Substitutions in a minibinder against a Vibrio glycerol dehydratase reactivase subunit

A phenylalanine, second from the end of the target chain, offers its aromatic ring to the binder from a loop at the edge of the site. The target is a Vibrio protein of the glycerol dehydratase reactivase beta/small subunit family, possibly a single domain of it, and the binder is a helical miniprotein of 94 residues. All structures and binding effects here are computed, not measured.

Target sequence: MINASENSPCIYLWHTTATLLDRWLPVLHGIEEEGIPVKTSHRANYELNANASEAARLSALGVGIACDETTVVLQQKNLDQNHPLFRITNSETTSYKELKVLGHNAARLVKGLPFK

Starting binder: MKKSDKKQLKQLENFIKESSESGEIEKESFLGSIRLAIALGEKDILKKLLEVFKNIGEDNPDFFKKFEKELEELLKKPNISLEDYYKAIDKAIN

Predicted starting complex, target first:
């Protein structure tokens, strides 16, 4: 699918920080490698689980991601918001690969493909 | 089962098939598949995921061996929740 106007179906990634922190870029890389569009937006709401679930419900693709300074969560629209499907707290041991795999799995959740 | 759950059920079935054939599992994706199976209430899928892990997990870190034991205990329950899953993770870490 060619990226079109702002109405194109996409995964939503919402960040509570003023701009998306560079530490979360590998998540975008993973999504993009799977060929799924992603749109990032600032959201001031601090509750990540609620944000990820709302982003998933608003996404035409049914998948939402939320992050703050330290934590990224991934959710599917029909699942319990209190238990996100994936949650990674960024620490000195969290690798580029782990975050990129999260992005792959967000897209694979959309496509119905096995998690990577 | 909801229509959207049908896609995720197929996704899990394919994950089981691919993992069995390759003999390899990425740890976070396996745990995510377990959480998805629990969230969907798919106990039979959860059993199949455990069987794949057992066949591959002989080379896995000690955490996954401990978690396998805890997951086997969870499978004895009539209903499994994500709270049960997180308690099992905590036990496997300690």
């Amino acid at each position: 699918m060619i990226n079109a106007s702002e109405n194109s179906p996409c995964i939503y990634l919402w960040h509570t920080t003023a701009t998306l922190l560079d530490r979360w870029l590998p998540v975008l890389h993973g999504i993009e490698e799977e060929g799924i569009p992603v749109k990032t937006s600032h959201r001031a709401n601090y509750e990540l689980n609620a944000n990820a679930s709302e982003a998933a419900r608003l996404s035409a693709l049914g998948v939402g991601i939320a992050c703050d300074e330290t934590t990224v969560v991934l959710q599917q629209k029909n699942l319990d918001q209190n238990h996100p499907l994936f949650r990674i707290t960024n620490s000195e041991t969290t690798s580029y690969k782990e975050l990129k795999v999260l992005g792959h799995n967000a897209a694979r959740l959309v496509k119905g493909l096995p998690f990577k | 089962m909801k229509k959207s759950d049908k896609k995720q059920l197929k996704q899990l079935e394919n994950f089981i098939k691919e993992s069995s054939e390759s003999g390899e599992i990425e740890k976070e994706s396996f745990l995510g598949s377990i959480r998805l199976a629990i969230a969907l209430g798919e106990k039979d899928i959860l059993k199949k995921l455990l069987e794949v892990f057992k066949n591959i997990g002989e080379d896995n870190p000690d955490f996954f061996k401990k978690f396998e034991k805890e997951l086997e205990e969870l499978l004895k329950k009539p209903n499994i929740s994500l709270e049960d899953y997180y308690k099992a993770i905590d036990k496997a870490i300690n």

In the starting model, the binder's first helix runs along target Leu109 to Phe115 and also reaches Asn78. Its second helix meets target Leu85, Asn105, Phe115 and Lys116, and its fifth rests on His83.

The first variant is Tyr86→Leu, in the binder's fifth helix, where the tyrosine packs against target His83. With leucine present, the binder's hold is predicted to loosen. Leu86 makes no steady contact, and binder Leu82 also leaves His83, suggesting that the longer aromatic side chain keeps this helix engaged.

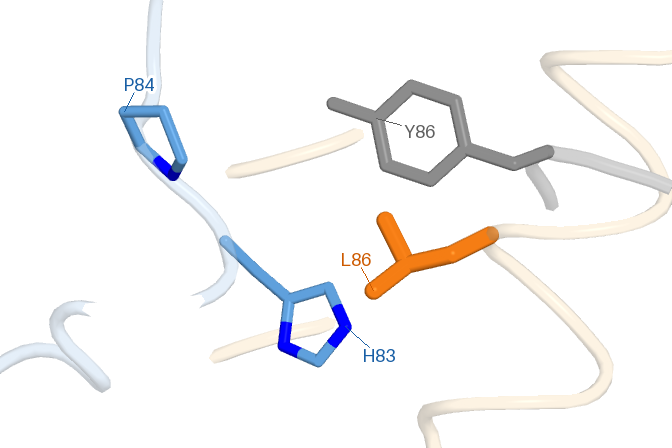
Tyr86→Leu beside target His83 and Pro84, with the old side chain in gray, the new one in orange and target residues in blue. These views use one predicted model apiece and draw its polar contacts as dashes; a bond that most other predictions lack is treated as absent in the text.

Ser4→Glu replaces a first-helix serine that hydrogen-bonds to target Asn78. Predicted affinity stands far below that of the starting design, still the best so far. No reliable pose emerges. In this setting, a long, charged side chain may be unable to replace the short hydroxyl link.

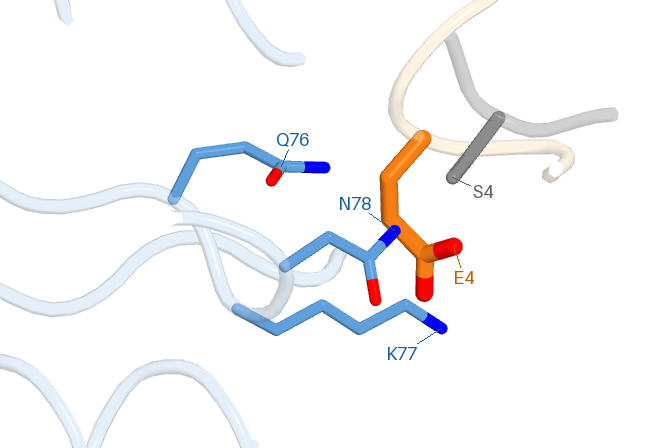
Ser4→Glu near target Gln76, Lys77 and Asn78, with the variant laid onto the earlier pose.

Ser33→Asn alters a second-helix residue that only grazes target Phe115. With asparagine in place, the binder is predicted to underperform the best design so far by a wide margin. Its placement becomes uncertain, which so faint an original contact does not readily explain.

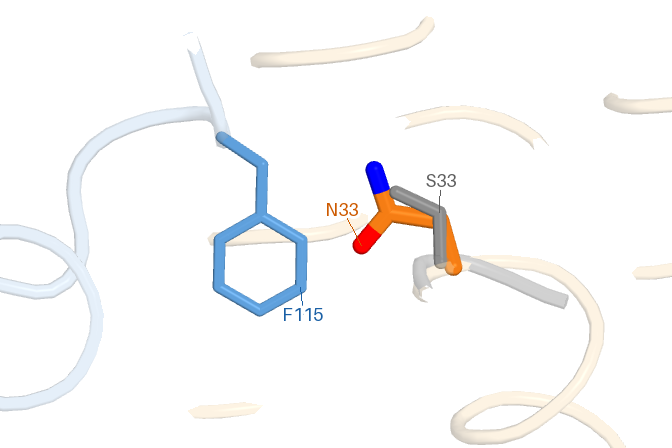
Ser33→Asn near target Phe115, with the variant superposed on the earlier pose.

Arg35→Gln + Tyr86→Met changes the second and fifth helices together. The arginine packs on target Leu85 and hydrogen-bonds to its backbone, while the tyrosine lies against His83. Predicted binding is worse than that of the best design so far, and the complex cannot be modelled with confidence. The loss of arginine's reach and charge, of the aromatic ring, or of both could be responsible.

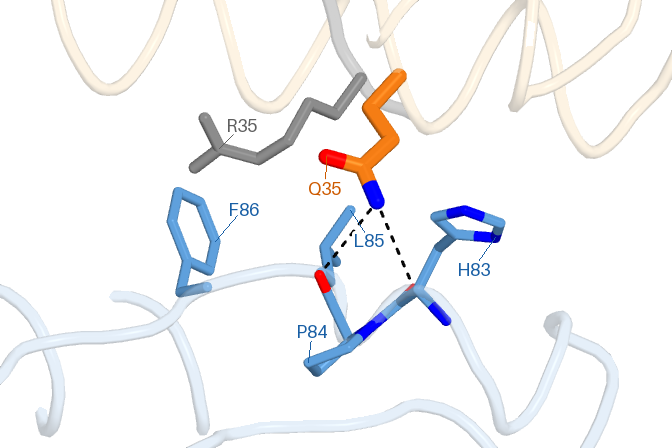
Arg35→Gln beside target His83, Pro84, Leu85 and Phe86.

Ser33→Val places a branched, nonpolar group where serine brushes target Phe115. This variant is expected to leave the binder far less able to bind, and it yields no dependable pose. Since polar asparagine and nonpolar valine fare alike, the position may simply lack room for more than serine.

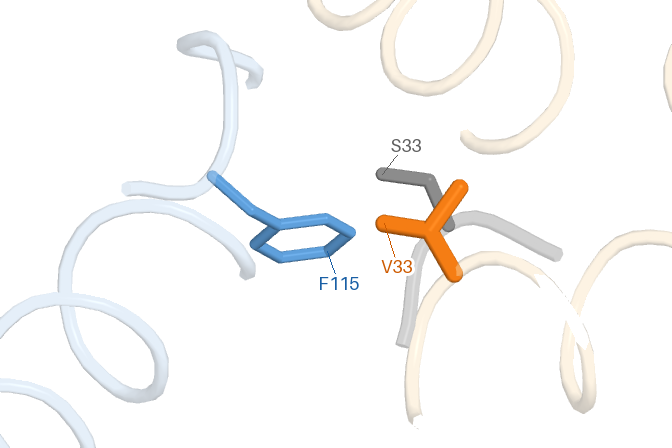
Ser33→Val beside target Phe115.

Gln8→Trp removes a first-helix glutamine that hydrogen-bonds to the backbone of target Leu109. In the prediction, the substitution seems to hurt binding severely. No binding mode is well supported, perhaps because the rigid indole is too large for this part of the interface.

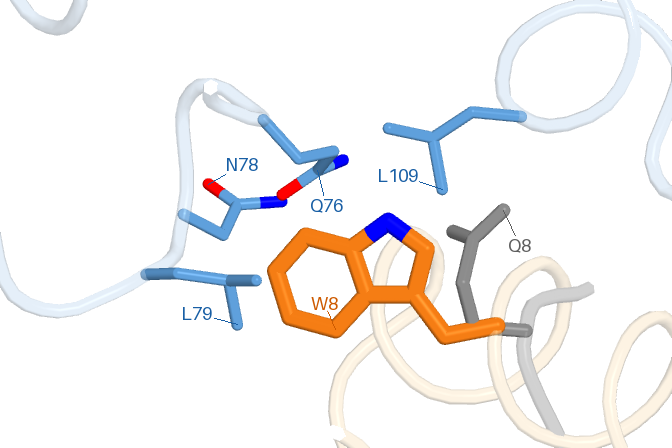
Gln8→Trp among target Gln76, Asn78, Leu79 and Leu109, with the variant laid onto the earlier pose.

Gln8→Ile + Gln11→Asn changes neighboring turns of the first helix. Gln8 bonds to the backbone of target Leu109, while Gln11 packs on Leu109, Gly112 and Leu113 and bonds to the Leu113 backbone. With both substitutions present, the hold is predicted to tighten greatly, and this becomes the best design so far. Ile8 packs on target Gln76 and Leu109. Asn11 keeps the Leu113 bond, packs on Gly112 and Phe115, and forms a backbone-to-backbone hydrogen bond with Gly112.

Nearby contacts also rearrange. Binder Ser4 switches from target Asn78 to Lys77, and binder Asp5 takes up Asn78. Binder Lys7 loses its contacts with Val110 and Gly112, and binder Lys2 sits near the like charge of Lys77. A compact hydrophobic residue and a shorter amide plausibly let the helix sit closer, although neither can be credited alone.

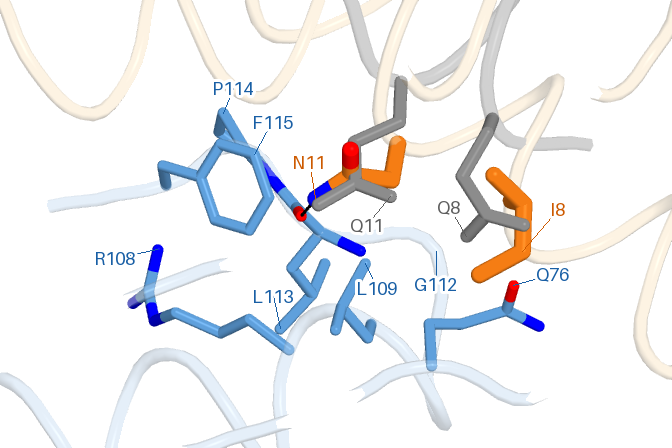
Gln8→Ile + Gln11→Asn against target Gln76, Leu109, Gly112, Leu113 and Phe115.

Asn11→Ser + Glu18→Asn shortens two first-helix residues, the former lying against target Gly112, Leu113 and Phe115 and the latter against Pro114. Computed affinity falls far below that of the best design so far. Ser11 keeps the hydrogen bonds to Gly112 and Leu113 but no longer touches Phe115, while Asn18 still packs on Pro114. Binder Arg35 also loses a bond to the backbone of target His83. Reduced packing on Phe115 is a likely contributor, but the two substitutions are not separated.

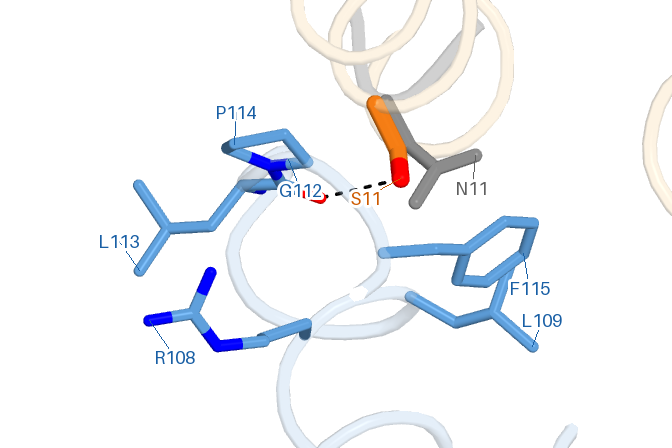
Asn11→Ser beside target Leu109, Gly112, Leu113, Pro114 and Phe115.

Gly32→Ala adds a methyl group in the second helix, where glycine makes only marginal contact with target Leu85. With alanine in place, the binder is predicted to roughly match the best design so far, so glycine is retained. Ala32 packs on target Leu85 and Phe86. The methyl appears to fit, but an added contact need not bring a gain.

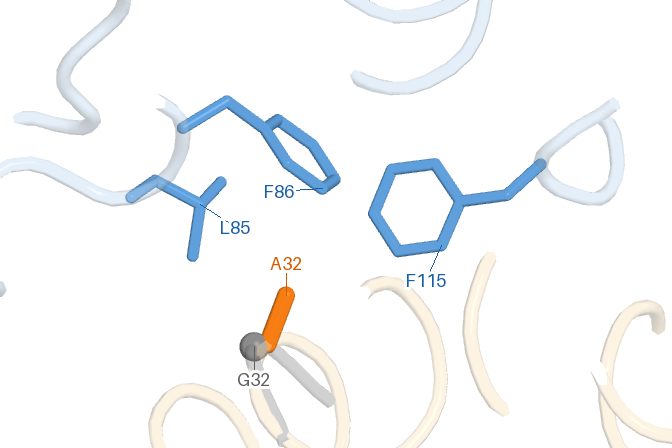
Gly32→Ala near target Leu85, Phe86 and Phe115.

Ser4→Glu is next made in the design carrying Ile8 and Asn11, where the serine hydrogen-bonds to target Lys77. Predicted binding is better than that of the best design so far, and the substitution is carried forward. Glu4 packs against Lys77 and forms a salt bridge with it. The contrast with the earlier result probably reflects the change of partner: position 4 now engages a positive lysine instead of a neutral asparagine, and Asp5 already attends to Asn78.

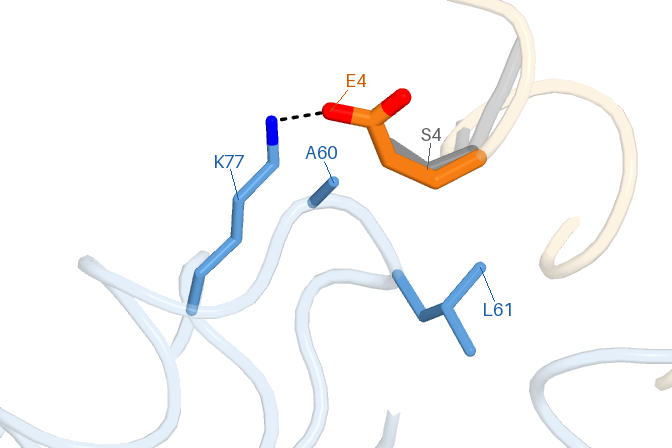
Ser4→Glu near target Ala60, Leu61 and Lys77.

Asn14→Met replaces a first-helix amide that bonds to the backbone of target Gly112 and packs on Pro114. The variant is expected to be much less able to bind, and its position on the target is unresolved. Methionine's side chain cannot donate a hydrogen bond, so it may leave the loop backbone without a partner.

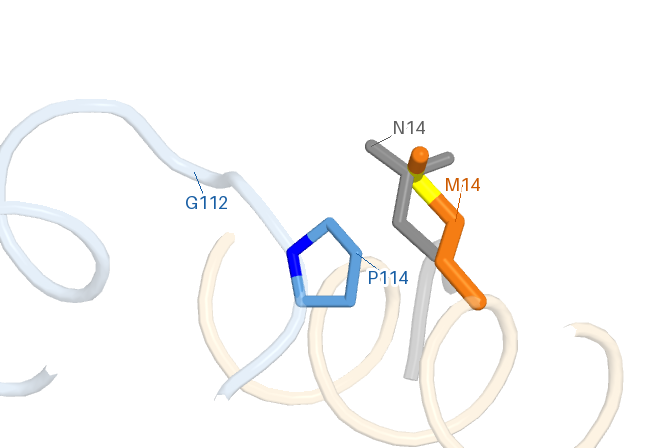
Asn14→Met beside target Gly112 and Pro114.

Leu40→Gln makes a second-helix residue polar at a point where it scarcely meets target Asn78. The modelling points to a large loss of binding, with no trustworthy pose. The interface contacts do not account for this, and the leucine may instead support the binder's own fold.

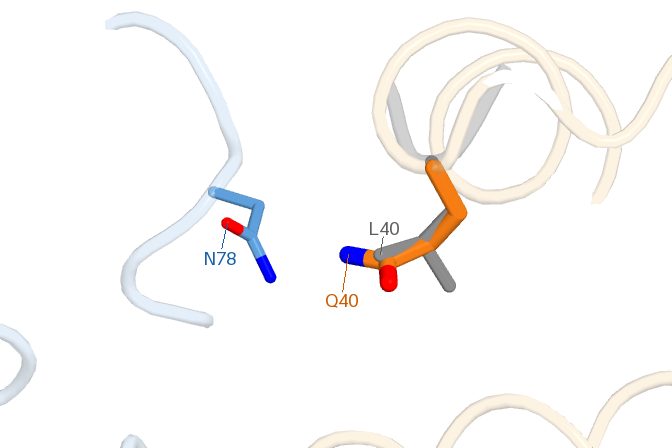
Leu40→Gln near target Asn78, with the variant superposed on the earlier pose.

Asp5→Gln lengthens and neutralizes the first-helix residue that hydrogen-bonds to target Asn78. With glutamine present, the hold is predicted to loosen sharply, and no firm placement is found. Glutamine can also form hydrogen bonds, so aspartate's short reach or negative charge probably matters.

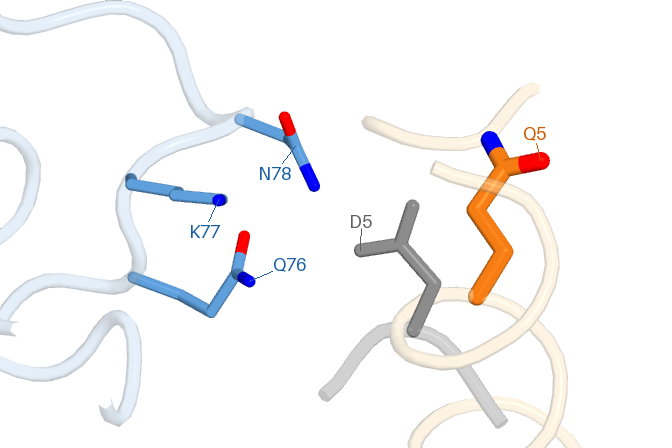
Asp5→Gln beside target Gln76, Lys77 and Asn78.

Asp5→Tyr exchanges the same partner of target Asn78 for an aromatic residue. Predicted affinity stands far below that of the best design so far, again without a credible pose. Both replacements are larger than aspartate and uncharged, which is consistent with a need for a small acidic group here.

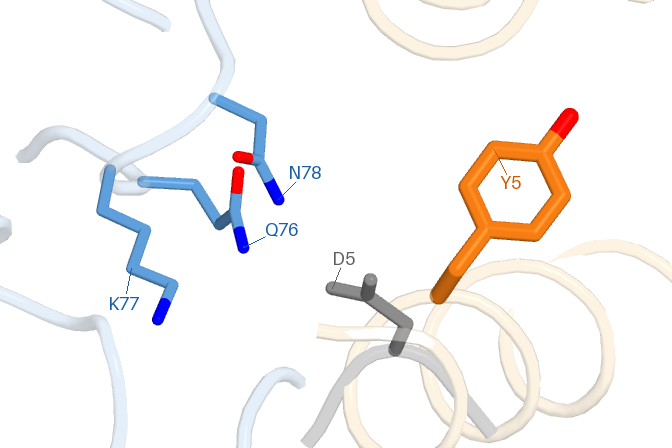
Asp5→Tyr beside target Gln76, Lys77 and Asn78.

Ala39→Leu enlarges a second-helix residue whose methyl group packs on target Asn78. With leucine in place, the binder is predicted to fall well short of the best design so far. The docking is uncertain. Where a methyl already reaches the target, a larger group would probably push the helix away from the loop.

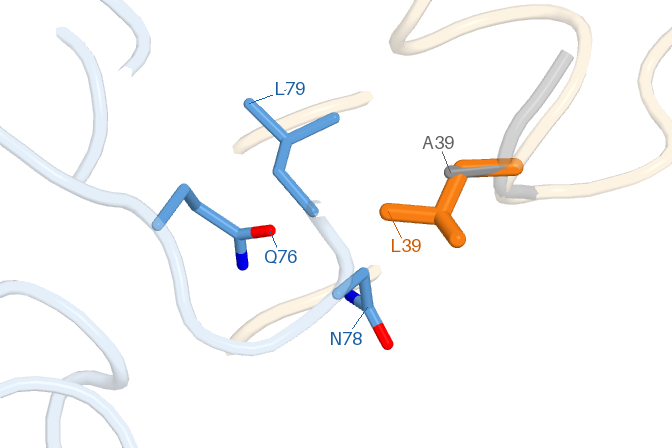
Ala39→Leu near target Gln76, Asn78 and Leu79, with the variant laid onto the earlier pose.

Glu28→Ser shortens a second-helix side chain that packs on target Phe86. Modelled binding is far worse than that of the best design so far. Ser28 hardly reaches Phe86, and the binder shifts on the target. The glutamate's length may help hold this end of the helix in position, although its charge is removed as well.

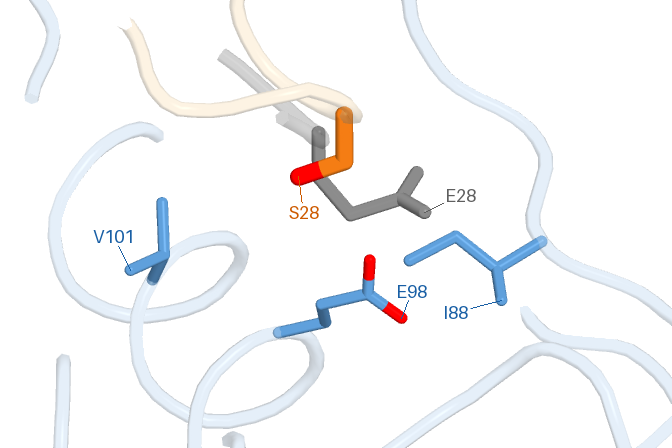
Glu28→Ser near target Ile88, Glu98 and Val101, with the old binder laid onto the new pose.

Ser29→Gln extends the adjacent residue, which in the current design packs on target Phe115. The variant is expected to be better able to bind, and it becomes the best design so far. Gln29 packs on both Phe86 and Phe115 and hydrogen-bonds to the backbone of Lys116. Binder Asn11 gains contact with Leu109, while binder Glu28 leaves Phe86 and binder Leu36 leaves Phe115. Glutamine seems long enough to span the two rings, taking over Phe86 from Glu28, while still offering a polar tip to the chain end.

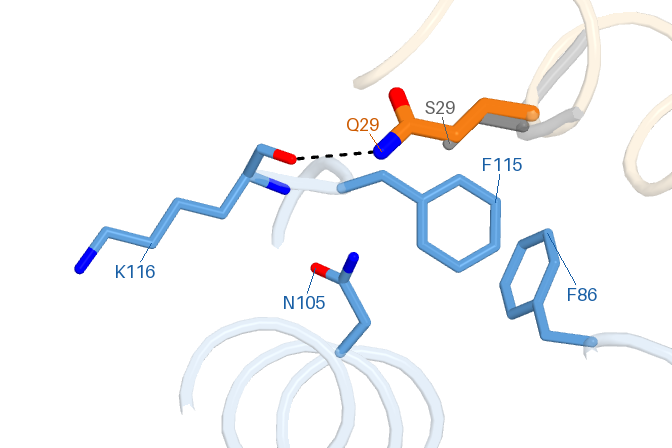
Ser29→Gln among target Phe86, Asn105, Phe115 and Lys116.

Ala39→Ile puts a β-branched side chain where alanine packs on target Asn78. By prediction, it hurts binding badly and leaves no convincing pose. Together with the leucine result, this suggests that the space beside Asn78 is too tight for a large aliphatic group of either shape.

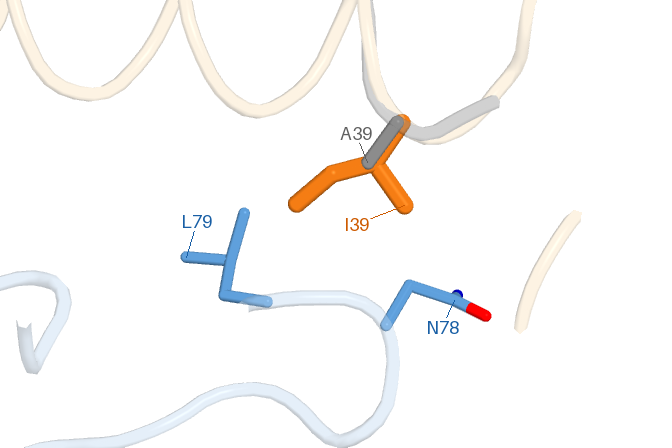
Ala39→Ile near target Asn78 and Leu79, with the variant superposed on the earlier pose.

The best design overall carries Ser4→Glu + Gln8→Ile + Gln11→Asn + Ser29→Gln. It is predicted to bind far better than the starting design, and its interface is modelled with confidence.

Final binder: MKKEDKKILKNLENFIKESSESGEIEKEQFLGSIRLAIALGEKDILKKLLEVFKNIGEDNPDFFKKFEKELEELLKKPNISLEDYYKAIDKAIN

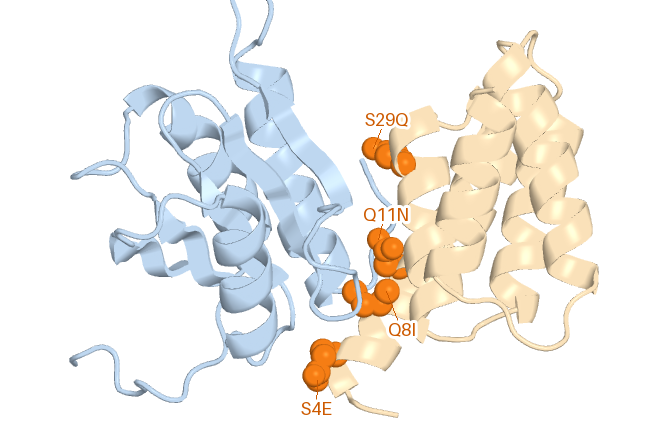
The final complex, with the target in pale blue, the binder in pale orange and side chains that differ from the start as orange spheres.

Against this target, the predictions favor a first helix fitted closely to the loop from Gly112 to Phe115. Binder Asn11 and Asn14 supply short amides for its backbone, Phe15 and Glu18 pack on Phe115 and Pro114, and Ile8 gives compact hydrophobic contact with Gln76 and Leu109. The evidence supports Ile8 and Asn11 as a pair. At target Lys77 and Asn78, the models favor acidic binder residues: aspartate at position 5, and glutamate at position 4 once that position engages the lysine.

In the second helix, the preferred residue at position 29 is a glutamine spanning target Phe86 and Phe115, with the long Glu28 kept beside it. Binder Leu36 packs on Gln76, Leu79 and Leu85. Binder Arg35 forms a salt bridge with Asp80 and bonds to the backbone of His83 and Pro84, while Tyr86 from the fifth helix engages Asp80 and His83, so long side chains with polar ends appear to suit this loop.

The predictions disfavor enlarging binder Ser33 or Ala39, placing tryptophan at position 8, and putting larger neutral residues at position 5. They also argue against methionine at position 14, leucine at position 86 and glutamine at position 40. Position 32 tolerates either glycine or alanine.